# Side-chain replacements in a minibinder against a plant UDP-glucose/GDP-mannose dehydrogenase domain protein

The target is a UDP-glucose/GDP-mannose dehydrogenase C-terminal domain-containing protein from Viridiplantae.

Target sequence: MRPLPTSMAGVSRVSPVSFLNAKPSIAIFLLRMVSAMFNTIRNKKIAMLGFAFKKDTGDTRETPAIDVGKGLIEDGAQLAIYDPQVKEDQIAYDMEGMMGNITCYKTAKEALQDAHAVTIMTEWDEFKSYDWKEIYDVMQKPAFVFDGRLILDHDHLREIGFIVYALGKPIDPFIKSAEGA

Starting minibinder sequence: EMSFEDMMVMYFGILGKMNISDDLKTRMFQLLMDIVQEWEDGNGSFSKSSLDSLISDLEDFQKEAKENDPDYNDDLDDLIDDVIDYLEDIKDAI

In silico complex, binder last:
Amino acid sequence: MRPLPTSMAGVSRVSPVSFLNAKPSIAIFLLRMVSAMFNTIRNKKIAMLGFAFKKDTGDTRETPAIDVGKGLIEDGAQLAIYDPQVKEDQIAYDMEGMMGNITCYKTAKEALQDAHAVTIMTEWDEFKSYDWKEIYDVMQKPAFVFDGRLILDHDHLREIGFIVYALGKPIDPFIKSAEGA
Amino acid sequence: EMSFEDMMVMYFGILGKMNISDDLKTRMFQLLMDIVQEWEDGNGSFSKSSLDSLISDLEDFQKEAKENDPDYNDDLDDLIDDVIDYLEDIKDAI
Repeated sequence: MRPLPTSMAGVSRVSPVSFLNAKPSIAIFLLRMVSAMFNTIRNKKIAMLGFAFKKDTGDTRETPAIDVGKGLIEDGAQLAIYDPQVKEDQIAYDMEGMMGNITCYKTAKEALQDAHAVTIMTEWDEFKSYDWKEIYDVMQKPAFVFDGRLILDHDHLREIGFIVYALGKPIDPFIKSAEGA
Repeated sequence: EMSFEDMMVMYFGILGKMNISDDLKTRMFQLLMDIVQEWEDGNGSFSKSSLDSLISDLEDFQKEAKENDPDYNDDLDDLIDDVIDYLEDIKDAI
């Protein structure tokens, strides 16, 4: 199966920097890697920080968190979601029929307790302010961080002991920033 | 014939099931993740210089861990060799 042409037709205004949203294909690839490293997918708690399309809203339209979340659950994960504004009833609507494998938490710390991995899906400012060393201590090891919005200090996370992947890395902002031509 | 993505999924699976210390696992998982990061940063491709750097990092880990970590074993050694060989095959095809 390949990406649908309709995603290309829907791009009427595109930032020269990538959306910084997790692309569906790379997100699926990362999910396959995480799933492959576990002996039993059904026992793994995967935290998702952020469900909204962007910070400071409860809007979930077109959020990559939906496809990433569905992929994780289809591979057998237990999904632990925290978002400061998206309510559980909206998540239940978006995740249609999958709430048996989802727990929505009121704090990020609760979502991260005993989690094997965390995915950062929305650029909420509070995620940058967390004590990531304390978070590491409550997570299962090896502990993975998939920063889908490039908001965390990756060198610091690696020093703590996290395995880090930066989604949508803006290595080419200068190439894309010339798009004003 | 296995894609780059299929190969990396396979390597993650092998490492995840390996009976070695958490330190060795964390270090090797990060090396595998660095390969994926470089591949994505290159829009699904590598340069010869990026492959040389990745291979060097794997060789440095292999040497240091083999000399200093009593939990280092033949299974991890074989995995590192397989990953290096795969990256060298990619490099030769460029």

All structures and outcomes here are predictions from a structural model, plausible but untested by experiment.

## Round 1: p.Glu5Phe

The replacement p.Glu5Phe, in the binder's first helix, ranks about level with the starting design. Glutamate and phenylalanine both rest against target Phe29. An aromatic pairing might seem the better match, but the binder shifts: its Phe4 and Met8 leave that same ring, and its Lys17 loses a hydrogen bond to the backbone of target Ala36. Any benefit from the new ring may be offset by these losses. The starting design remains the running best.

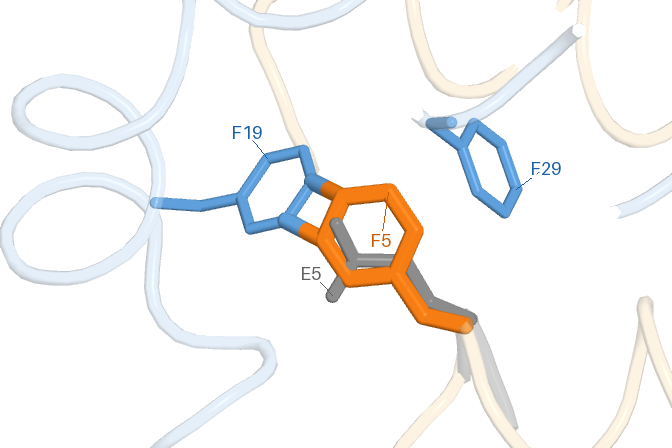
The p.Glu5Phe site, with the old side chain in gray, the new one in orange, and target Phe19 and Phe29 in blue. Here and below, any dashes link polar atoms that lie close in one sampled model; the discussion ignores those that don't recur across predictions.

## Round 2: p.Val36Glu

With p.Val36Glu in the second helix, the design ranks lower. Binder Val36 lies on a hydrophobic patch formed by target Phe29, Met33 and Tyr165, while the glutamate variant cannot be placed reliably on the target. A carboxylate here would probably have to shed water without finding a compensating charge. Valine stays.

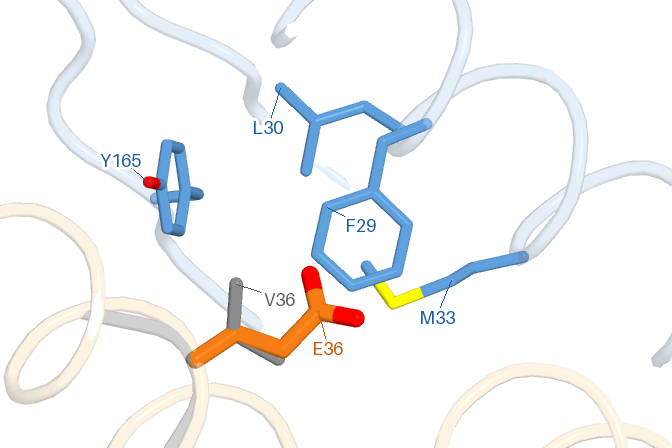
The p.Val36Glu variant laid onto the earlier pose, beside target Phe29, Leu30, Met33 and Tyr165.

## Round 3: p.Val36Pro

At the same position, p.Val36Pro ranks higher and becomes the running best. Proline meets target Phe29, Met33 and Tyr165, as valine does, although the binder resettles and its Lys17 gives up the hydrogen bond to the backbone of target Ala36.

Proline usually disturbs a helix because it lacks a backbone amide hydrogen. Its compact nonpolar ring, however, often sits well against aromatic side chains. That fit, or a local bend in the helix, could be the advantage; the contacts alone do not explain it.

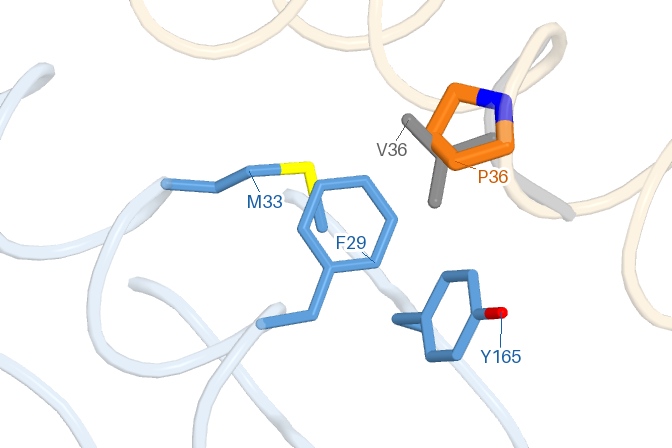
The p.Val36Pro site with target Phe29, Met33 and Tyr165, the old binder laid onto the new pose.

## Round 4: p.Phe12Trp

The first-helix replacement p.Phe12Trp ranks lower and is dropped. In the running best, binder Phe12 nestles against target Met33 and Met37, whose flexible, sulfur-containing side chains are good partners for an aromatic ring. With tryptophan, no dependable arrangement of the complex emerges. The larger indole may be too bulky for the space.

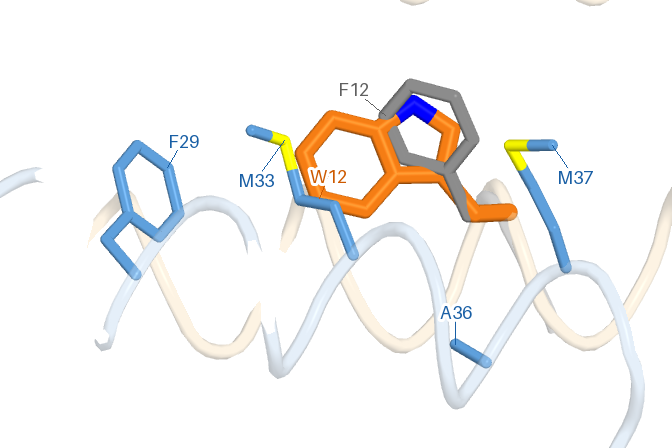
The p.Phe12Trp variant superposed on the earlier pose, with target Phe29, Met33, Ala36 and Met37.

## Round 5: p.Asp6Ser

A far lower ranking follows p.Asp6Ser, also in the first helix. Binder Asp6 forms a salt bridge with target Arg32. Serine is polar but cannot supply the negative charge, and the variant's position on the target becomes uncertain. This suggests that the ion pair helps to locate the helix beside the hydrophobic patch. Asp6 is retained.

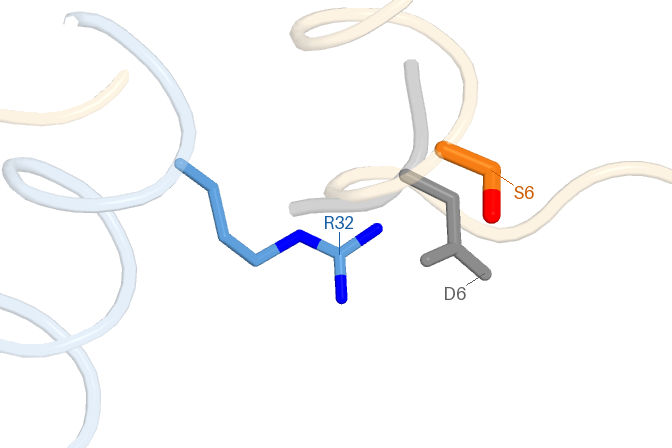
The p.Asp6Ser site and target Arg32.

## Round 6: p.Ser3Leu + p.Glu5Arg + p.Glu40Lys

Together, p.Ser3Leu + p.Glu5Arg + p.Glu40Lys rank lower than the running best, and none is kept. Beforehand, binder Ser3 sits in a loop with no lasting target contact, Glu5 in the first helix leans on target Phe29, and Glu40 in the second lies along target Tyr165 and Leu167. The variant has no trustworthy placement from which to read new contacts.

Turning both glutamates into positive residues may be unfavorable near a target surface bearing Arg32 and Lys169, but the effects of the three replacements cannot be separated.

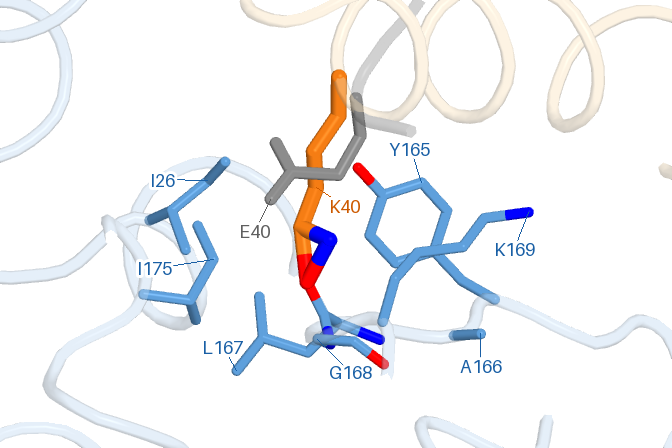
The p.Glu40Lys site among target residues including Ile26, Tyr165, Leu167 and Lys169.

## Round 7: p.Ser3Met + p.Phe12Leu + p.Gln37Arg

The combination p.Ser3Met + p.Phe12Leu + p.Gln37Arg ranks far lower, leaving the running best unchanged. Binder Ser3 has no regular partner, but Phe12 touches target Met33 and Met37. In the second helix, binder Gln37 lies against target Tyr165 and hydrogen-bonds to the backbone of target Ala166.

How the variant sits on the target is unresolved. Leucine removes an aromatic face, and arginine exchanges a neutral amide for a longer, charged group. Either could be harmful, though neither is tested alone.

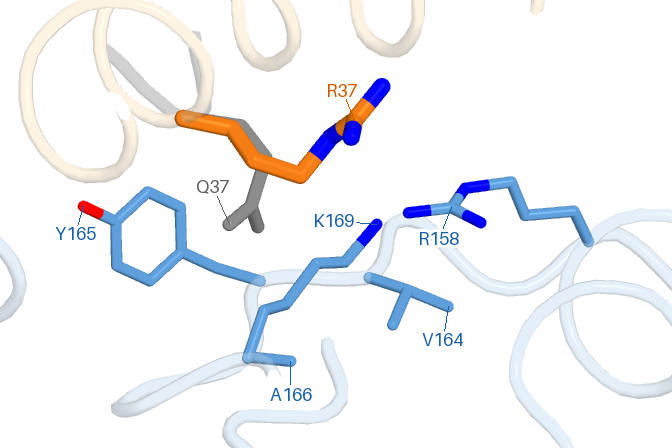
The p.Gln37Arg site laid onto the earlier pose, with target Arg158, Val164, Tyr165, Ala166 and Lys169.

## Round 8: p.Phe29Ala + p.Asp34Asn + p.Ser45Thr

With p.Phe29Ala + p.Asp34Asn + p.Ser45Thr, the design ranks far higher, and all three replacements pass into the running best. In the second helix, binder Phe29 spans target Met37, Pro142 and Ile163, whereas alanine reaches only Ile163. Binder Asn34 grazes target Arg158, where aspartate has no persistent contact. Loop position 45 has no stable partner before or after.

The binder also moves. Its Phe12 gains target Phe144, and its Leu15 and Lys25 close onto target Met37, while its Gln30 loses a contact with target Arg158 and a hydrogen bond to the backbone of target Val164. Removing a bulky ring plausibly lets neighboring side chains settle closer, but this round cannot credit any single replacement.

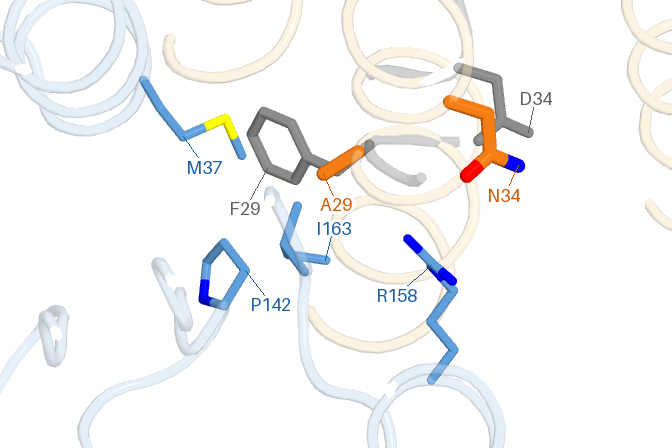
The p.Phe29Ala + p.Asp34Asn sites with target Met37, Pro142, Arg158 and Ile163.

## Round 9: p.Glu5Val

The ranking is essentially unchanged by p.Glu5Val, which is not carried forward. Valine keeps the contact with target Phe29 and adds one with target Arg32, but binder Met8 slips off that phenylalanine as the pose adjusts. Since glutamate, phenylalanine and valine fare alike, this first-helix position seems to ask little of its side chain.

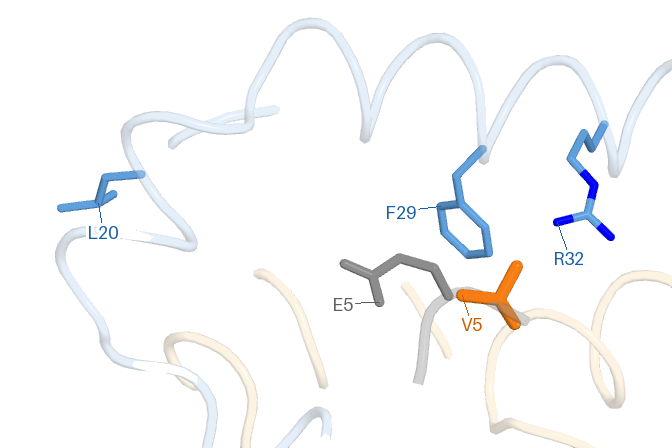
The p.Glu5Val site near target Leu20, Phe29 and Arg32.

## Round 10: p.Gly44Glu

In the loop after the second helix, p.Gly44Glu ranks far lower. Binder Gly44 brushes target Val17 and Phe19, while glutamate finds no consistent partner. In the altered pose, binder Met8 takes over from Val9 against target Met33. Binder Gln30 trades its hydrogen bonds to the target backbone at Arg158 and Phe162 for one at Val164, and now rests against Arg158.

Glycine allows backbone angles that other residues resist, so the replacement may reshape the loop and disturb the interface from a distance. Glycine is kept.

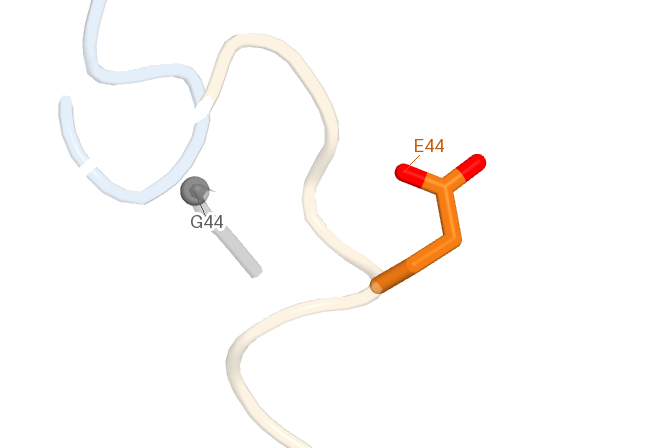
The p.Gly44Glu site, the old binder laid onto the new pose, with no target residue near enough to draw.

## Round 11: p.Met33Lys

The design carrying p.Met33Lys, in the second helix, ranks far lower and is set aside. The binder's Met33 fits among the target's Met33, Phe144, Ile163 and Tyr165. Lysine retains the last two and adds target Val164, including a backbone hydrogen bond, but brings its positive charge close to target Arg158.

Elsewhere, binder Phe12 leaves target Phe144, binder Glu40 no longer lies against target Tyr165, and binder Gln30 loses its bond to the Arg158 backbone. Charge repulsion and poorer hydrophobic filling probably outweigh the new hydrogen bond.

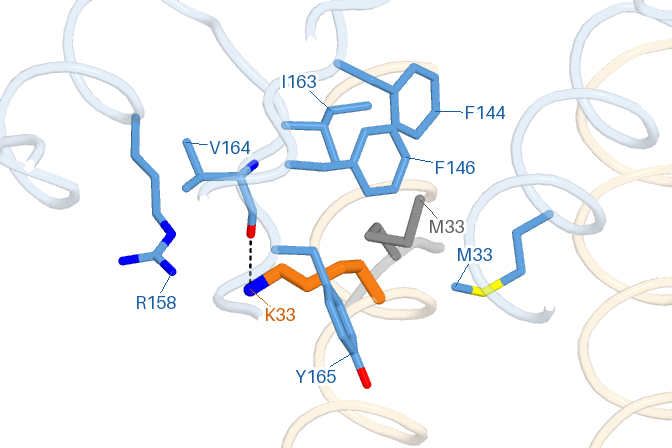
The p.Met33Lys site with target residues including Met33, Phe144, Arg158, Ile163, Val164 and Tyr165.

## Round 12: p.Ala93Ser

Near the end of the fourth helix, p.Ala93Ser ranks higher and joins the running best. Neither alanine nor serine holds a steady contact with the target. The pose nevertheless changes: binder Trp39 reaches target Phe29, and binder Glu40 meets target Ile26 while losing a hydrogen bond to target Tyr165. The benefit appears indirect, and the contacts do not show how serine brings it about.

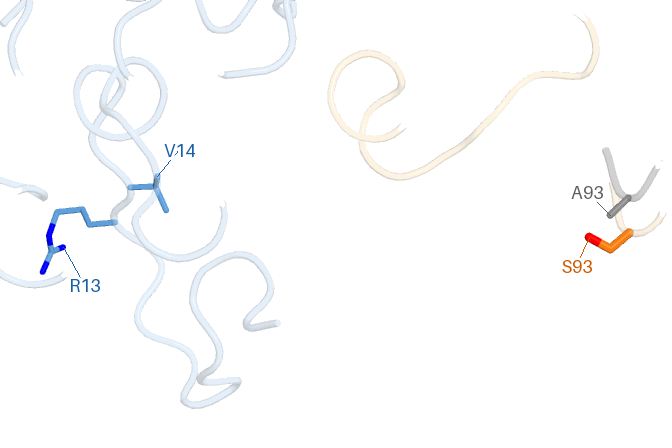
The p.Ala93Ser site with target Arg13 and Val14.

## Round 13: p.Leu15Ala + p.Glu40Phe + p.Asp41His

The set p.Leu15Ala + p.Glu40Phe + p.Asp41His ranks far lower and is discarded. Shortening binder Leu15, in the first helix, removes its contact with target Met37, which binder Ala29 now touches.

At the end of the second helix, binder Glu40 lies against target Ile26, Tyr165 and Gly168 and hydrogen-bonds to the Gly168 backbone. Phenylalanine instead meets target Ile26 and Phe29, and binder Trp39 loses the latter. Binder His41 touches target Pro170 in place of aspartate's hydrogen bond to the backbone of target Lys169. The new ring contacts seem a poor exchange for directional bonds, although the loss of leucine may also count.

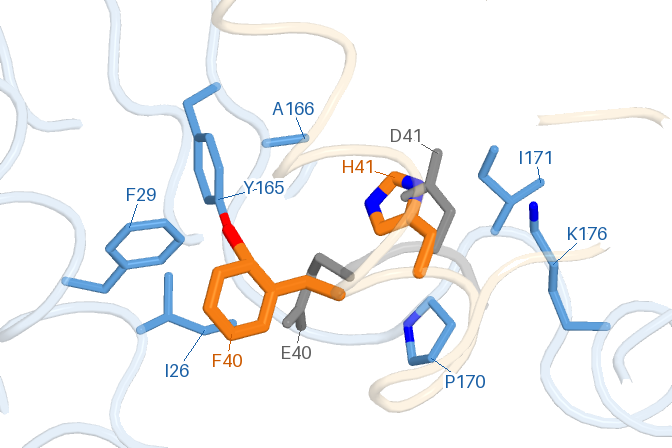
The p.Glu40Phe + p.Asp41His sites, the old binder laid onto the new pose, with target residues including Ile26, Phe29, Tyr165 and Pro170.

## Round 14: p.Pro36Asn

Introducing p.Pro36Asn makes the design rank far lower. Asparagine still touches target Phe29 and Met33 but lacks proline's contact with target Tyr165, and binder Val9 parts from target Met33. Like glutamate in round 2, it puts a polar group on a hydrophobic surface. The series suggests that this second-helix position needs a compact nonpolar side chain, and proline stays.

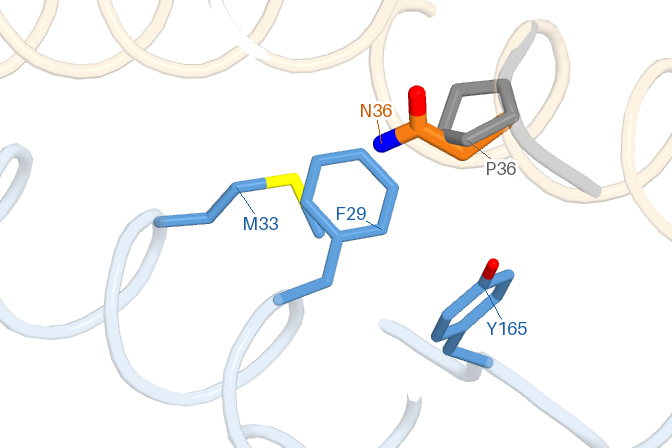
The p.Pro36Asn site with target Phe29, Met33 and Tyr165, the old binder superposed on the new pose.

## Round 15: p.Asp41Val

On its own, p.Asp41Val ranks far lower, so aspartate remains. The hydrogen bond from binder Asp41 to the backbone of target Lys169 disappears, and valine finds nothing in return. As the binder moves, its Val9 loses target Met33 and its Pro36 loses target Phe29 and Met33. A polar bond at the end of the helix may thus keep the hydrophobic center aligned, consistent with its loss to histidine in round 13.

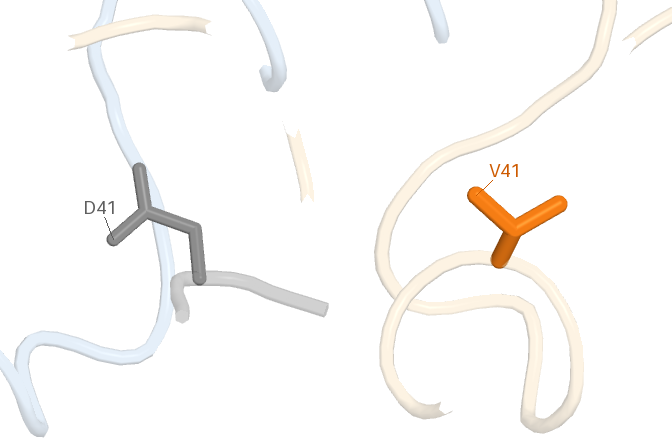
The p.Asp41Val site, the old binder laid onto the new pose, with no target residue within drawing range.

## Round 16: p.Asn34Asp

Restoring the original second-helix residue with p.Asn34Asp ranks about the same, and the running best keeps asparagine. A glancing contact with target Arg158 becomes a salt bridge, while binder Phe12 loses target Phe144. These effects may cancel, or the ion pair may be worth little once the cost of shedding water is paid. The result suggests that p.Asp34Asn is not the main source of the gain in round 8.

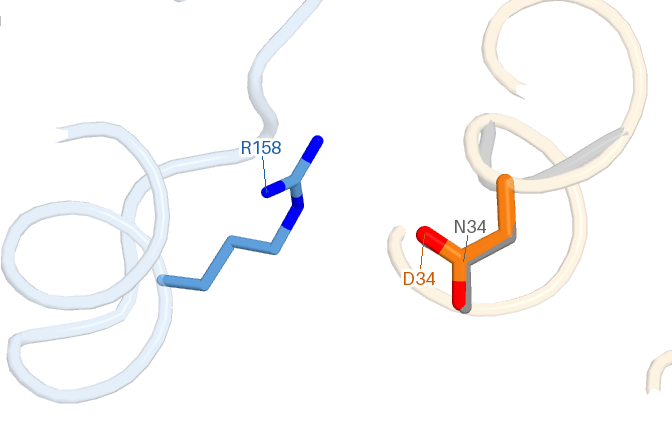
The p.Asn34Asp site and target Arg158, the old binder laid onto the new pose.

## The final design and what the target asks of a binder

The best design overall comes from round 12 and carries p.Phe29Ala + p.Asp34Asn + p.Val36Pro + p.Ser45Thr + p.Ala93Ser. It ranks far higher than the start, and its interface is predicted with confidence.

Final sequence: EMSFEDMMVMYFGILGKMNISDDLKTRMAQLLMNIPQEWEDGNGTFSKSSLDSLISDLEDFQKEAKENDPDYNDDLDDLIDDVIDYLEDIKDSI

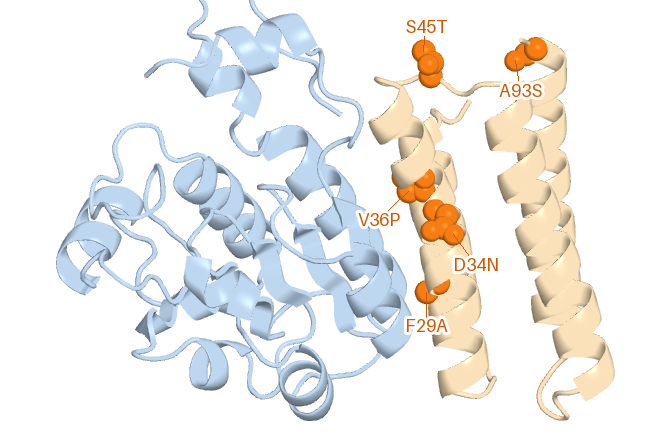
The whole final complex, with the target in pale blue, the binder in pale orange and the side chains that differ from the start as orange spheres.

The predictions favor well-fitted nonpolar side chains over the target's Phe29, Met33, Met37, Phe144, Ile163 and Tyr165. On the binder, that means methionine at 33, a compact residue at 36 (proline ahead of valine) and phenylalanine at 12, supported by Val9, Leu15 and Trp39. Alanine at 29 is favored as part of a combination, and serine at 93 apparently helps indirectly.

Around this center, the predictions favor polar anchors. Binder Asp6 pairs with target Arg32, while binder Gln30, Gln37, Glu40 and Asp41 hydrogen-bond to the target backbone between Arg158 and Lys169. The evidence is most direct for the two aspartates, each replaced alone. Binder positions 5 and 34 tolerate the single replacements tried.

The changes predicted to be worth avoiding in the binder are polar or charged groups at 36, lysine at 33, tryptophan at 12, glutamate in place of the loop glycine at 44, and loss of the carboxylate at 6 or 41.